User: The target is a PIN-domain-containing nucleic-acid-binding protein from Oscillatoriales. Its sequence is: MKRVLFDSDVVLDVLLERQPFFAASALALDAVGQGKVEGYIAGHSITNIFYLLRRHLGKEKSQEVLMNLMSKMVTAGVTDAVIRSAFSSGFKDFEDGVTYAAAAGVGVDYIVTRNIKDFRLGSIPAMLPEVFSNIILVSEGE
The binder is a 64-residue minibinder, and its starting sequence is: MEEMKAQFKGPEELKEYLQRELEIARKRLREAKRRGASKEEIEEAQRAVNMARAKLVLPSFYFE

Structure prediction before any mutation:
């Protein structure tokens, strides 16, 4: 089974129904709920997601939604080793470097993000949500 | 999504409503293709199907 890391924006597109990205990001994330892939989120992304959810939903609802997300997803650890790897990664955006290093630490097969250019330095394939969904649908259709 | 939750007795009724919306969208897409509708009309119908499918993802995050 493929291991797939979803960046925070893709998850937020879904949870906050952010147009025009909602439909593509939701269909991509649904591959986790259908058991077609193992879904991962980096640890620092979870804190960012909570912070933004709290602004829209209030603290209590945000905790409930985040717990439901975490019941379906595995947290990719952001350890000392991940942070140190991010500093040496050459990524222009440090936070993206941490995301990539966490993904590499788990051994994910794909990263699903709207910002594929941010991940071009790494060897792990990064895919737009709609591209990822088309690949999963084609595999299912066979 | 919270607004839709208040309109239904529980998650199951909401899921049934969203599934019906998906069926309607799929029927419209099939009919547009059968009629030989324009590329733009078929693409719009496909986007409606995709949106209906996307909405069915939400209940598991909000209510389970």
All the structures and binding outcomes we discuss are computed; none has been measured. Take the replacement Y62E in the binder first. Does it leave the target bound more firmly than the starting design does?

Reply: No, the prediction is far less firm binding. Y62 sits near the end of the binder's third helix, where its side chain hydrogen-bonds to the backbone of target L15 and its ring lies against target L57 and V65. The model finds no dependable placement for E62, so there are no new contacts to compare. A likely reason is that glutamate puts a negative charge, and no ring, beside two hydrophobic target residues. The starting design remains the running best.

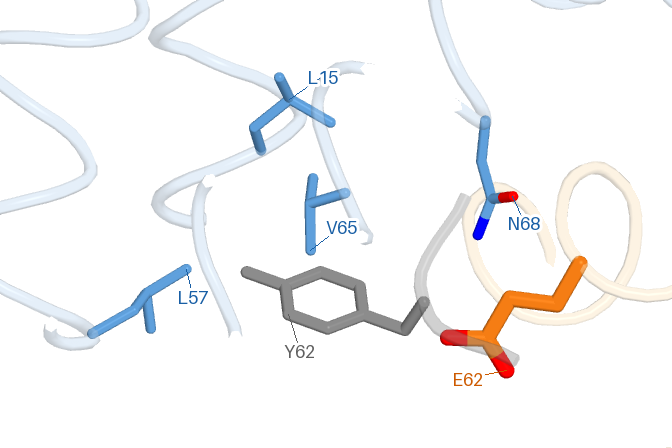
Y62E laid onto the earlier design's pose, with the old side chain in gray, the new one in orange and target residues L15, L57, V65 and N68 in blue. The close-ups each come from a single predicted structure, whose polar contacts are dashed; the text counts only contacts that most of the models share.

User: Next door is F61. Does the F61V variant gain or lose affinity for the target compared with the running best?

Reply: It is predicted to lose affinity, by a wide margin. F61, also on helix 3, covers target L15, L29, L69 and K72, while its backbone hydrogen-bonds to target N68. With valine the pose is no longer reliable. Valine is hydrophobic too, so the probable problem is size: it is much smaller than phenylalanine and has no ring to spread over that group of residues. The starting design stays in place.

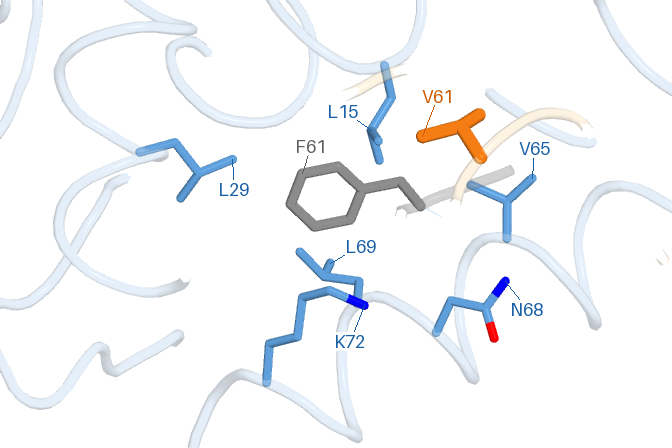
F61V laid onto the earlier design's pose, near target residues L15, L29, V65, N68, L69 and K72.

User: For the A54L variant, which way does binding to the target move?

Reply: Sharply downward, according to the prediction. A54 is on the binder's helix 3, and its small side chain touches target F22 and A23. L54 gives no trustworthy pose. Leucine suits hydrophobic neighbors in principle, so its extra bulk is the likelier fault, in a spot that alanine already fills. The running best is unchanged.

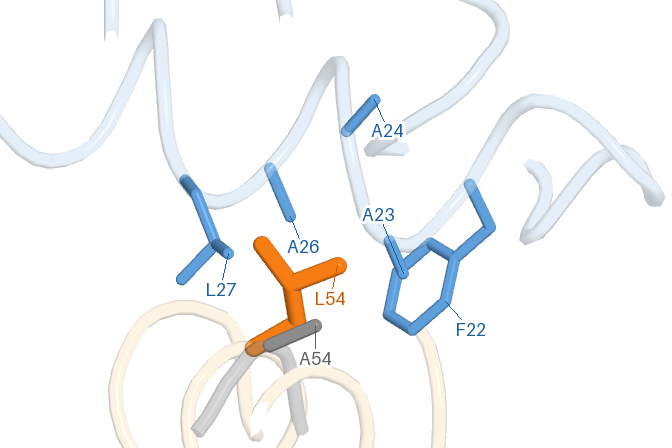
A54L laid onto the earlier design's pose, near target residues F22, A23, A24, A26 and L27.

User: Does S60V hold the target more firmly than the running best does?

Reply: No, it is modelled as holding it far less firmly. S60 lies on helix 3 just before F61, and its backbone hydrogen-bonds to target K72. Valine has the same backbone, so that contact alone doesn't explain the result, and V60 has no dependable pose to inspect. Valine is bulkier than serine and lacks its hydroxyl, and either difference could matter. The starting design is kept.

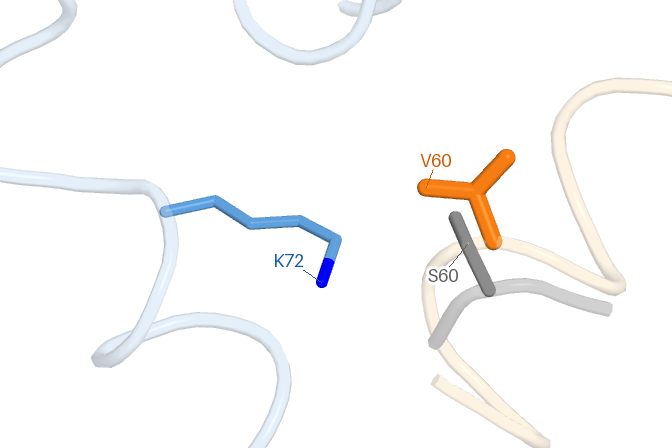
S60V, with target residue K72.

User: Now two replacements together, R53H + F61M. Does this variant gain or lose affinity against the running best?

Reply: A large loss is predicted. In the running best, both residues are on helix 3: R53 rests against target L27, and F61 covers L15, L29, L69 and K72. The double variant has no reliable pose. Methionine is hydrophobic but has no aromatic ring, which may be part of the trouble, yet the two replacements were never separated, so neither can be blamed on this evidence. The running best stands.

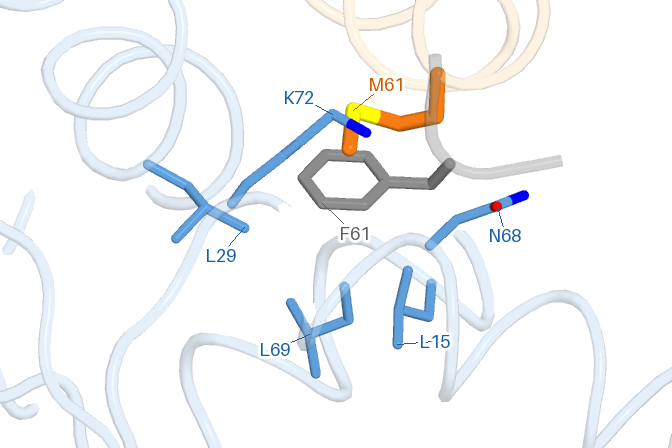
F61M laid onto the earlier design's pose, near target residues L15, L29, N68, L69 and K72.

User: Back to position 60, this time with an aromatic residue. For S60F, what direction does binding take?

Reply: Steeply downward in the prediction. The serine it replaces contacts target K72 only through its backbone, and F60 yields no dependable pose. Like valine, phenylalanine is larger than serine and has no hydroxyl, so the two results together suggest that this position tolerates neither bulk nor the loss of polarity, without saying which counts more. The starting design is still the one to beat.

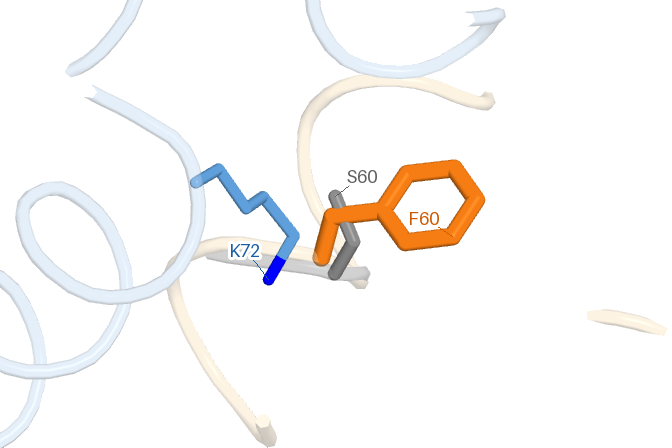
S60F, with target residue K72.

User: Moving to helix 1, does K5A leave the target bound more firmly than the running best does?

Reply: Yes, more firmly, by prediction. In the starting design, K5 places its positive charge close to target K61, which is also positive. A5 makes no lasting contact with the target, so the gain probably comes from removing a repulsion rather than from adding a new interaction. K5A is carried forward and becomes the running best.

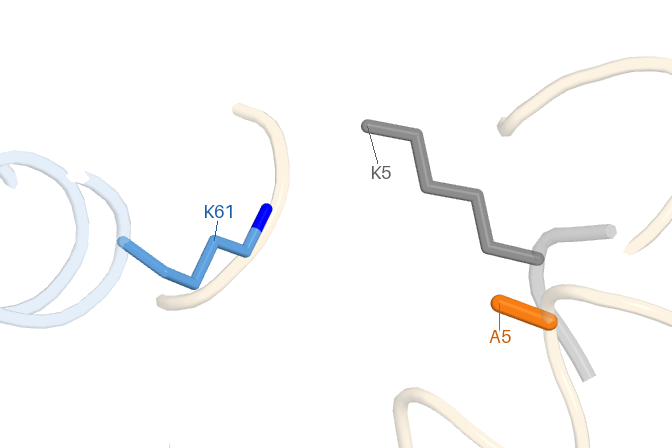
K5A, with target residue K61.

User: Y62F takes only the hydroxyl off that tyrosine. Does the variant gain or lose affinity compared with the running best?

Reply: It is predicted to lose affinity, though not on the scale of Y62E. Y62 contacts target L57, K61 and V65, and its side chain hydrogen-bonds to the backbone of L15. F62 settles differently, against V11, V14, L15, L29, V65 and L69. That is more hydrophobic contact, but the side-chain hydrogen bond is gone, and so is the one from the backbone of S60 to target K72. The lost hydrogen bonding probably outweighs the added contact. The K5A design remains the running best.

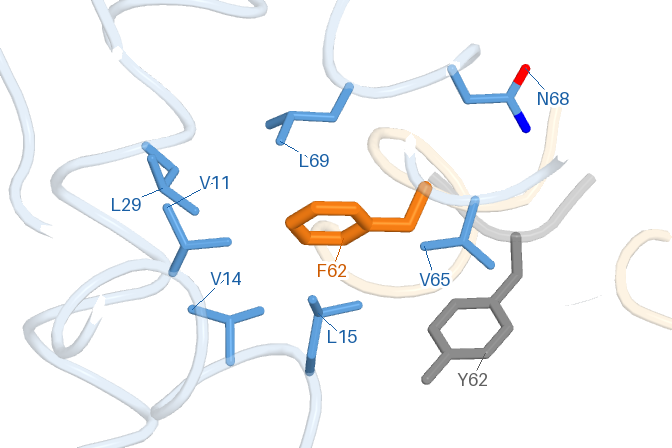
Y62F, near target residues V11, V14, L15, L29, V65, N68 and L69.

User: For E16A, on helix 2, is there any change in the direction of binding?

Reply: No directional change is predicted. Neither E16 nor A16 makes a steady contact with the target, so losing this charge has little to act on. The running best is kept as it is.

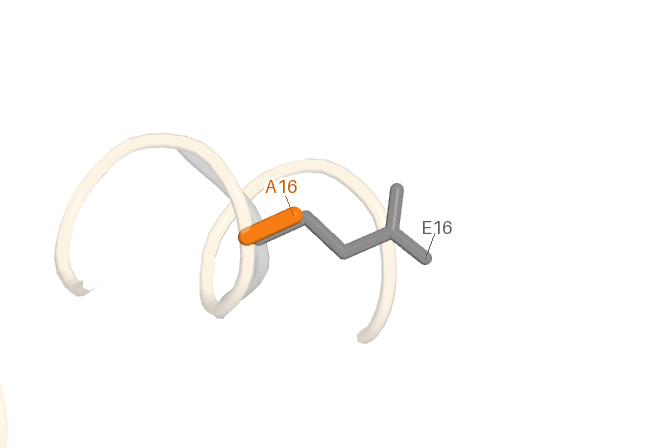
E16A, with no target residue close enough to be drawn.

User: R26 is on helix 2 as well. Does R26Q bind the target more firmly than the running best?

Reply: No, about equally firmly, as modelled. Neither the arginine nor the glutamine keeps a steady contact with the target, which fits a replacement that swaps a charged side chain for a neutral one at no visible cost. The K5A design continues as the running best.

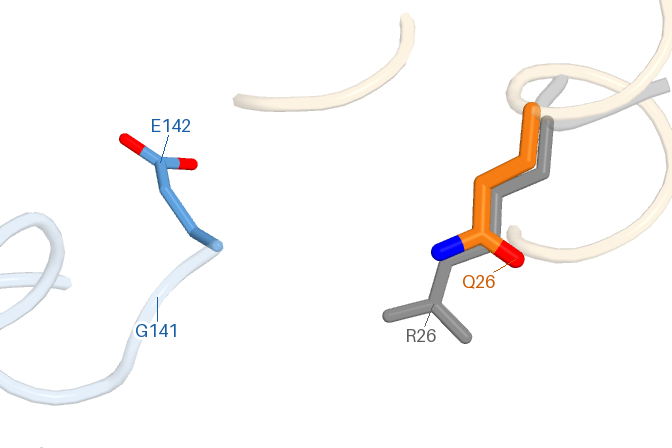
R26Q, with target residues G141 and E142.

User: Another pair, E2M + K55Y. Does the variant gain or lose affinity relative to the running best?

Reply: It is predicted to gain affinity. On helix 1, E2 lies against target K61, and M2 still does, without the opposite charge. On helix 3, K55 has only marginal contact with target F22, whereas Y55 sets an aromatic ring against it. The binder's M51 also picks up target A23. The new aromatic contact is a plausible source of the gain, but the two replacements came together, so the credit can't be divided. Both are carried forward, giving a running best with K5A, E2M and K55Y.

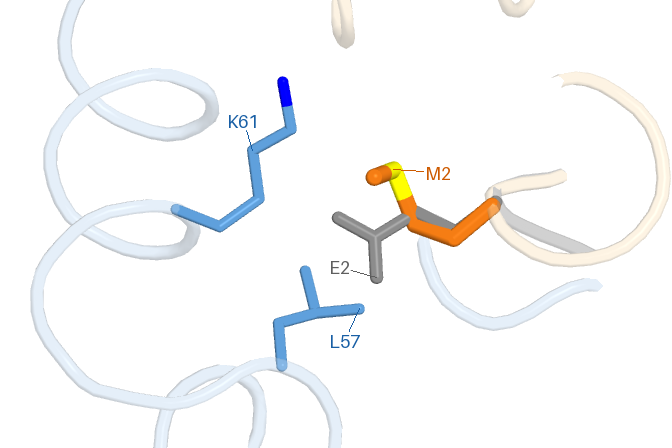
E2M, with target residues L57 and K61.

User: In this new background, what direction does binding take with R26Q?

Reply: Again, no predicted change in either direction. Position 26 still has no steady contact with the target, before or after, so the earlier result holds beside the altered helices 1 and 3. The running best keeps R26.

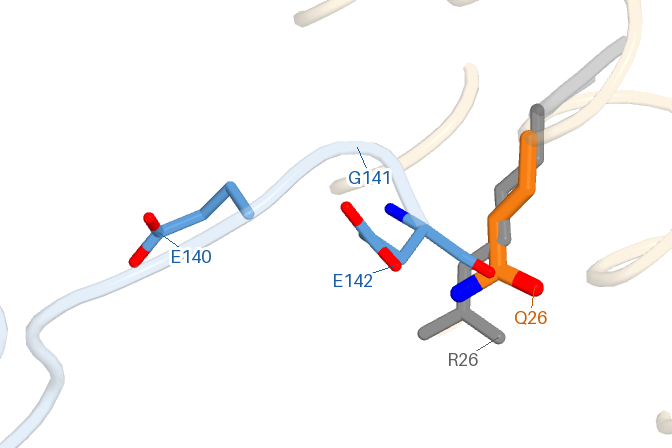
R26Q in the later background, with target residues E140, G141 and E142.

User: Glutamine is polar but uncharged. Does Y62Q hold the target more firmly than the running best does?

Reply: No, far less firmly, by prediction. Y62's hydrogen bond to the backbone of L15 and its contacts with L57 and V65 disappear, and Q62 only grazes target N68. The neighboring F61 also loses its contact with L15. Glutamine can hydrogen-bond but has no ring, so polarity alone seems not to be enough here. The running best is unchanged.

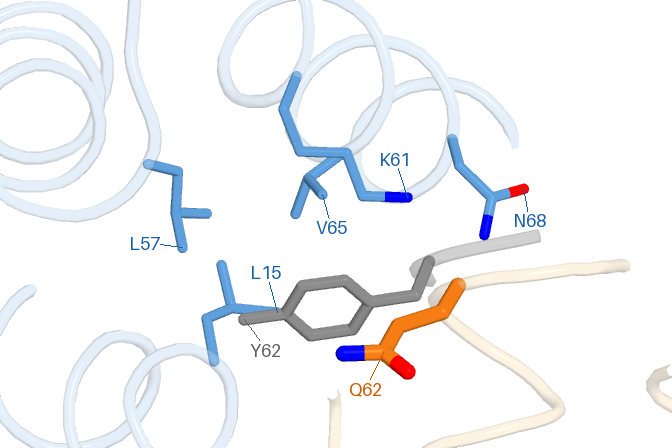
Y62Q, near target residues L15, L57, K61, V65 and N68.

User: Does the F61E variant gain or lose affinity compared with the running best?

Reply: A large loss is predicted. F61 still covers target L15, L29, L69 and K72, and E61 has no reliable pose. Glutamate is probably ill suited because it sets a charge among three leucines; having the positive K72 nearby evidently doesn't rescue it. The running best stays.

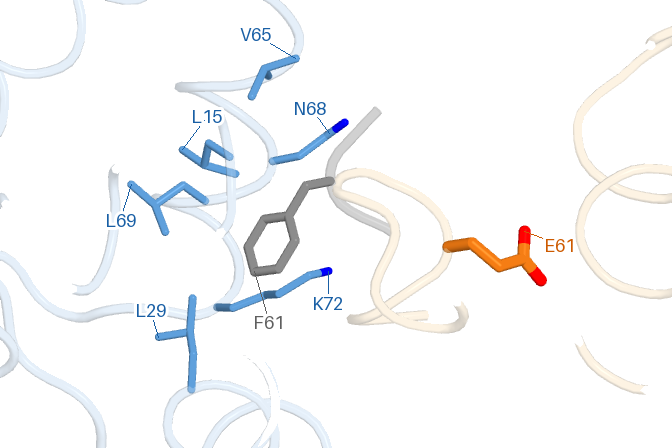
F61E laid onto the earlier design's pose, near target residues L15, L29, V65, N68, L69 and K72.

User: For Y55G + L58M, which way does binding move?

Reply: Far downward, in the prediction. Y55 rests on target F22, and L58, one helical turn later, touches V14, E17 and F22. The variant has no dependable pose. Glycine has no side chain to offer F22, which may contribute, but the pair was not split, so the share of each is unknown. The running best is retained.

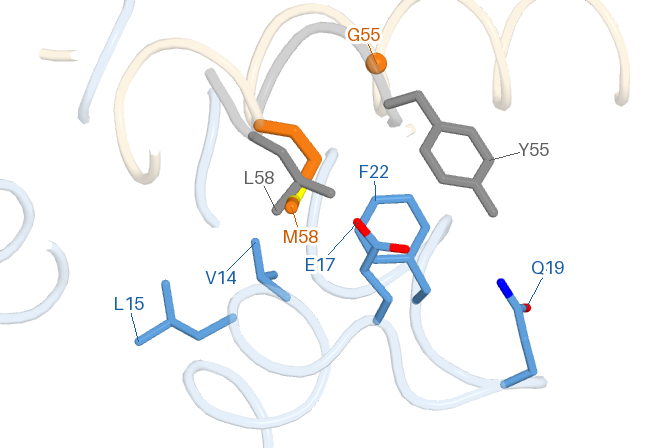
Y55G and L58M, near target residues V14, L15, E17, Q19 and F22.

User: P59 makes no steady contact with the target. Does P59F bind more firmly than the running best?

Reply: Yes, firmer binding is predicted. F59 doesn't contact the target steadily either, so any benefit must be indirect. Around it, the binder's R53 forms a salt bridge with target D30, L58 reaches L15, and F61 reaches V14. These additions may account for the gain, but the first two also appeared with Y62F, which was predicted to be worse, so they guarantee nothing by themselves. P59F is carried forward.

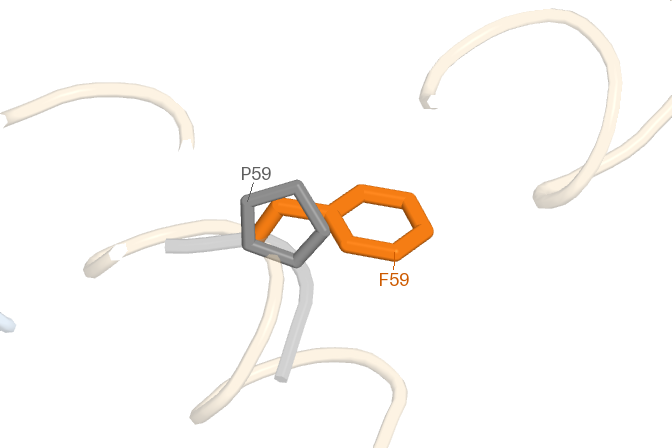
P59F, with no target residue close enough to be drawn.

User: Which design is the best overall, and how does it compare with the start?

Reply: It is the last one, carrying E2M, K5A, K55Y and P59F, and it is predicted to bind far more strongly than the starting design. Its sequence is: MMEMAAQFKGPEELKEYLQRELEIARKRLREAKRRGASKEEIEEAQRAVNMARAYLVLFSFYFE

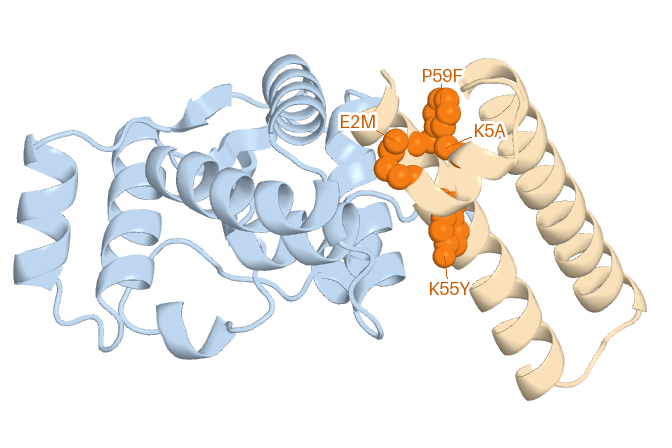
The whole final complex, with the target in pale blue, the binder in pale orange and the side chains that differ from the start as orange spheres.

User: What does this target want from a binder?

Reply: The predictions favor a third helix that carries most of the interface. Its end matters most. Position 62 wants tyrosine, with both ring and hydroxyl: phenylalanine is predicted to be worse, and glutamine and glutamate far worse. Position 61 wants phenylalanine over target L15, L29, L69 and K72; valine and glutamate both fail there, and methionine failed only alongside R53H, so its case is less certain.

Small residues are favored at two places: alanine at 54, against F22 and A23, and serine at 60, where valine and phenylalanine both fare far worse. At 55, an aromatic residue facing F22 looks useful, though it was only ever tested together with other replacements. L58 also belongs to this surface, but its own importance was never isolated. Phenylalanine at 59 seems to help without touching the target, for reasons the contacts only partly suggest.

On helix 1, avoid a positive charge at position 5, near target K61. Methionine at 2 is acceptable in the best design, its separate effect unknown. On helix 2, positions 16 and 26 appear neutral, so changes there are unlikely to strengthen binding.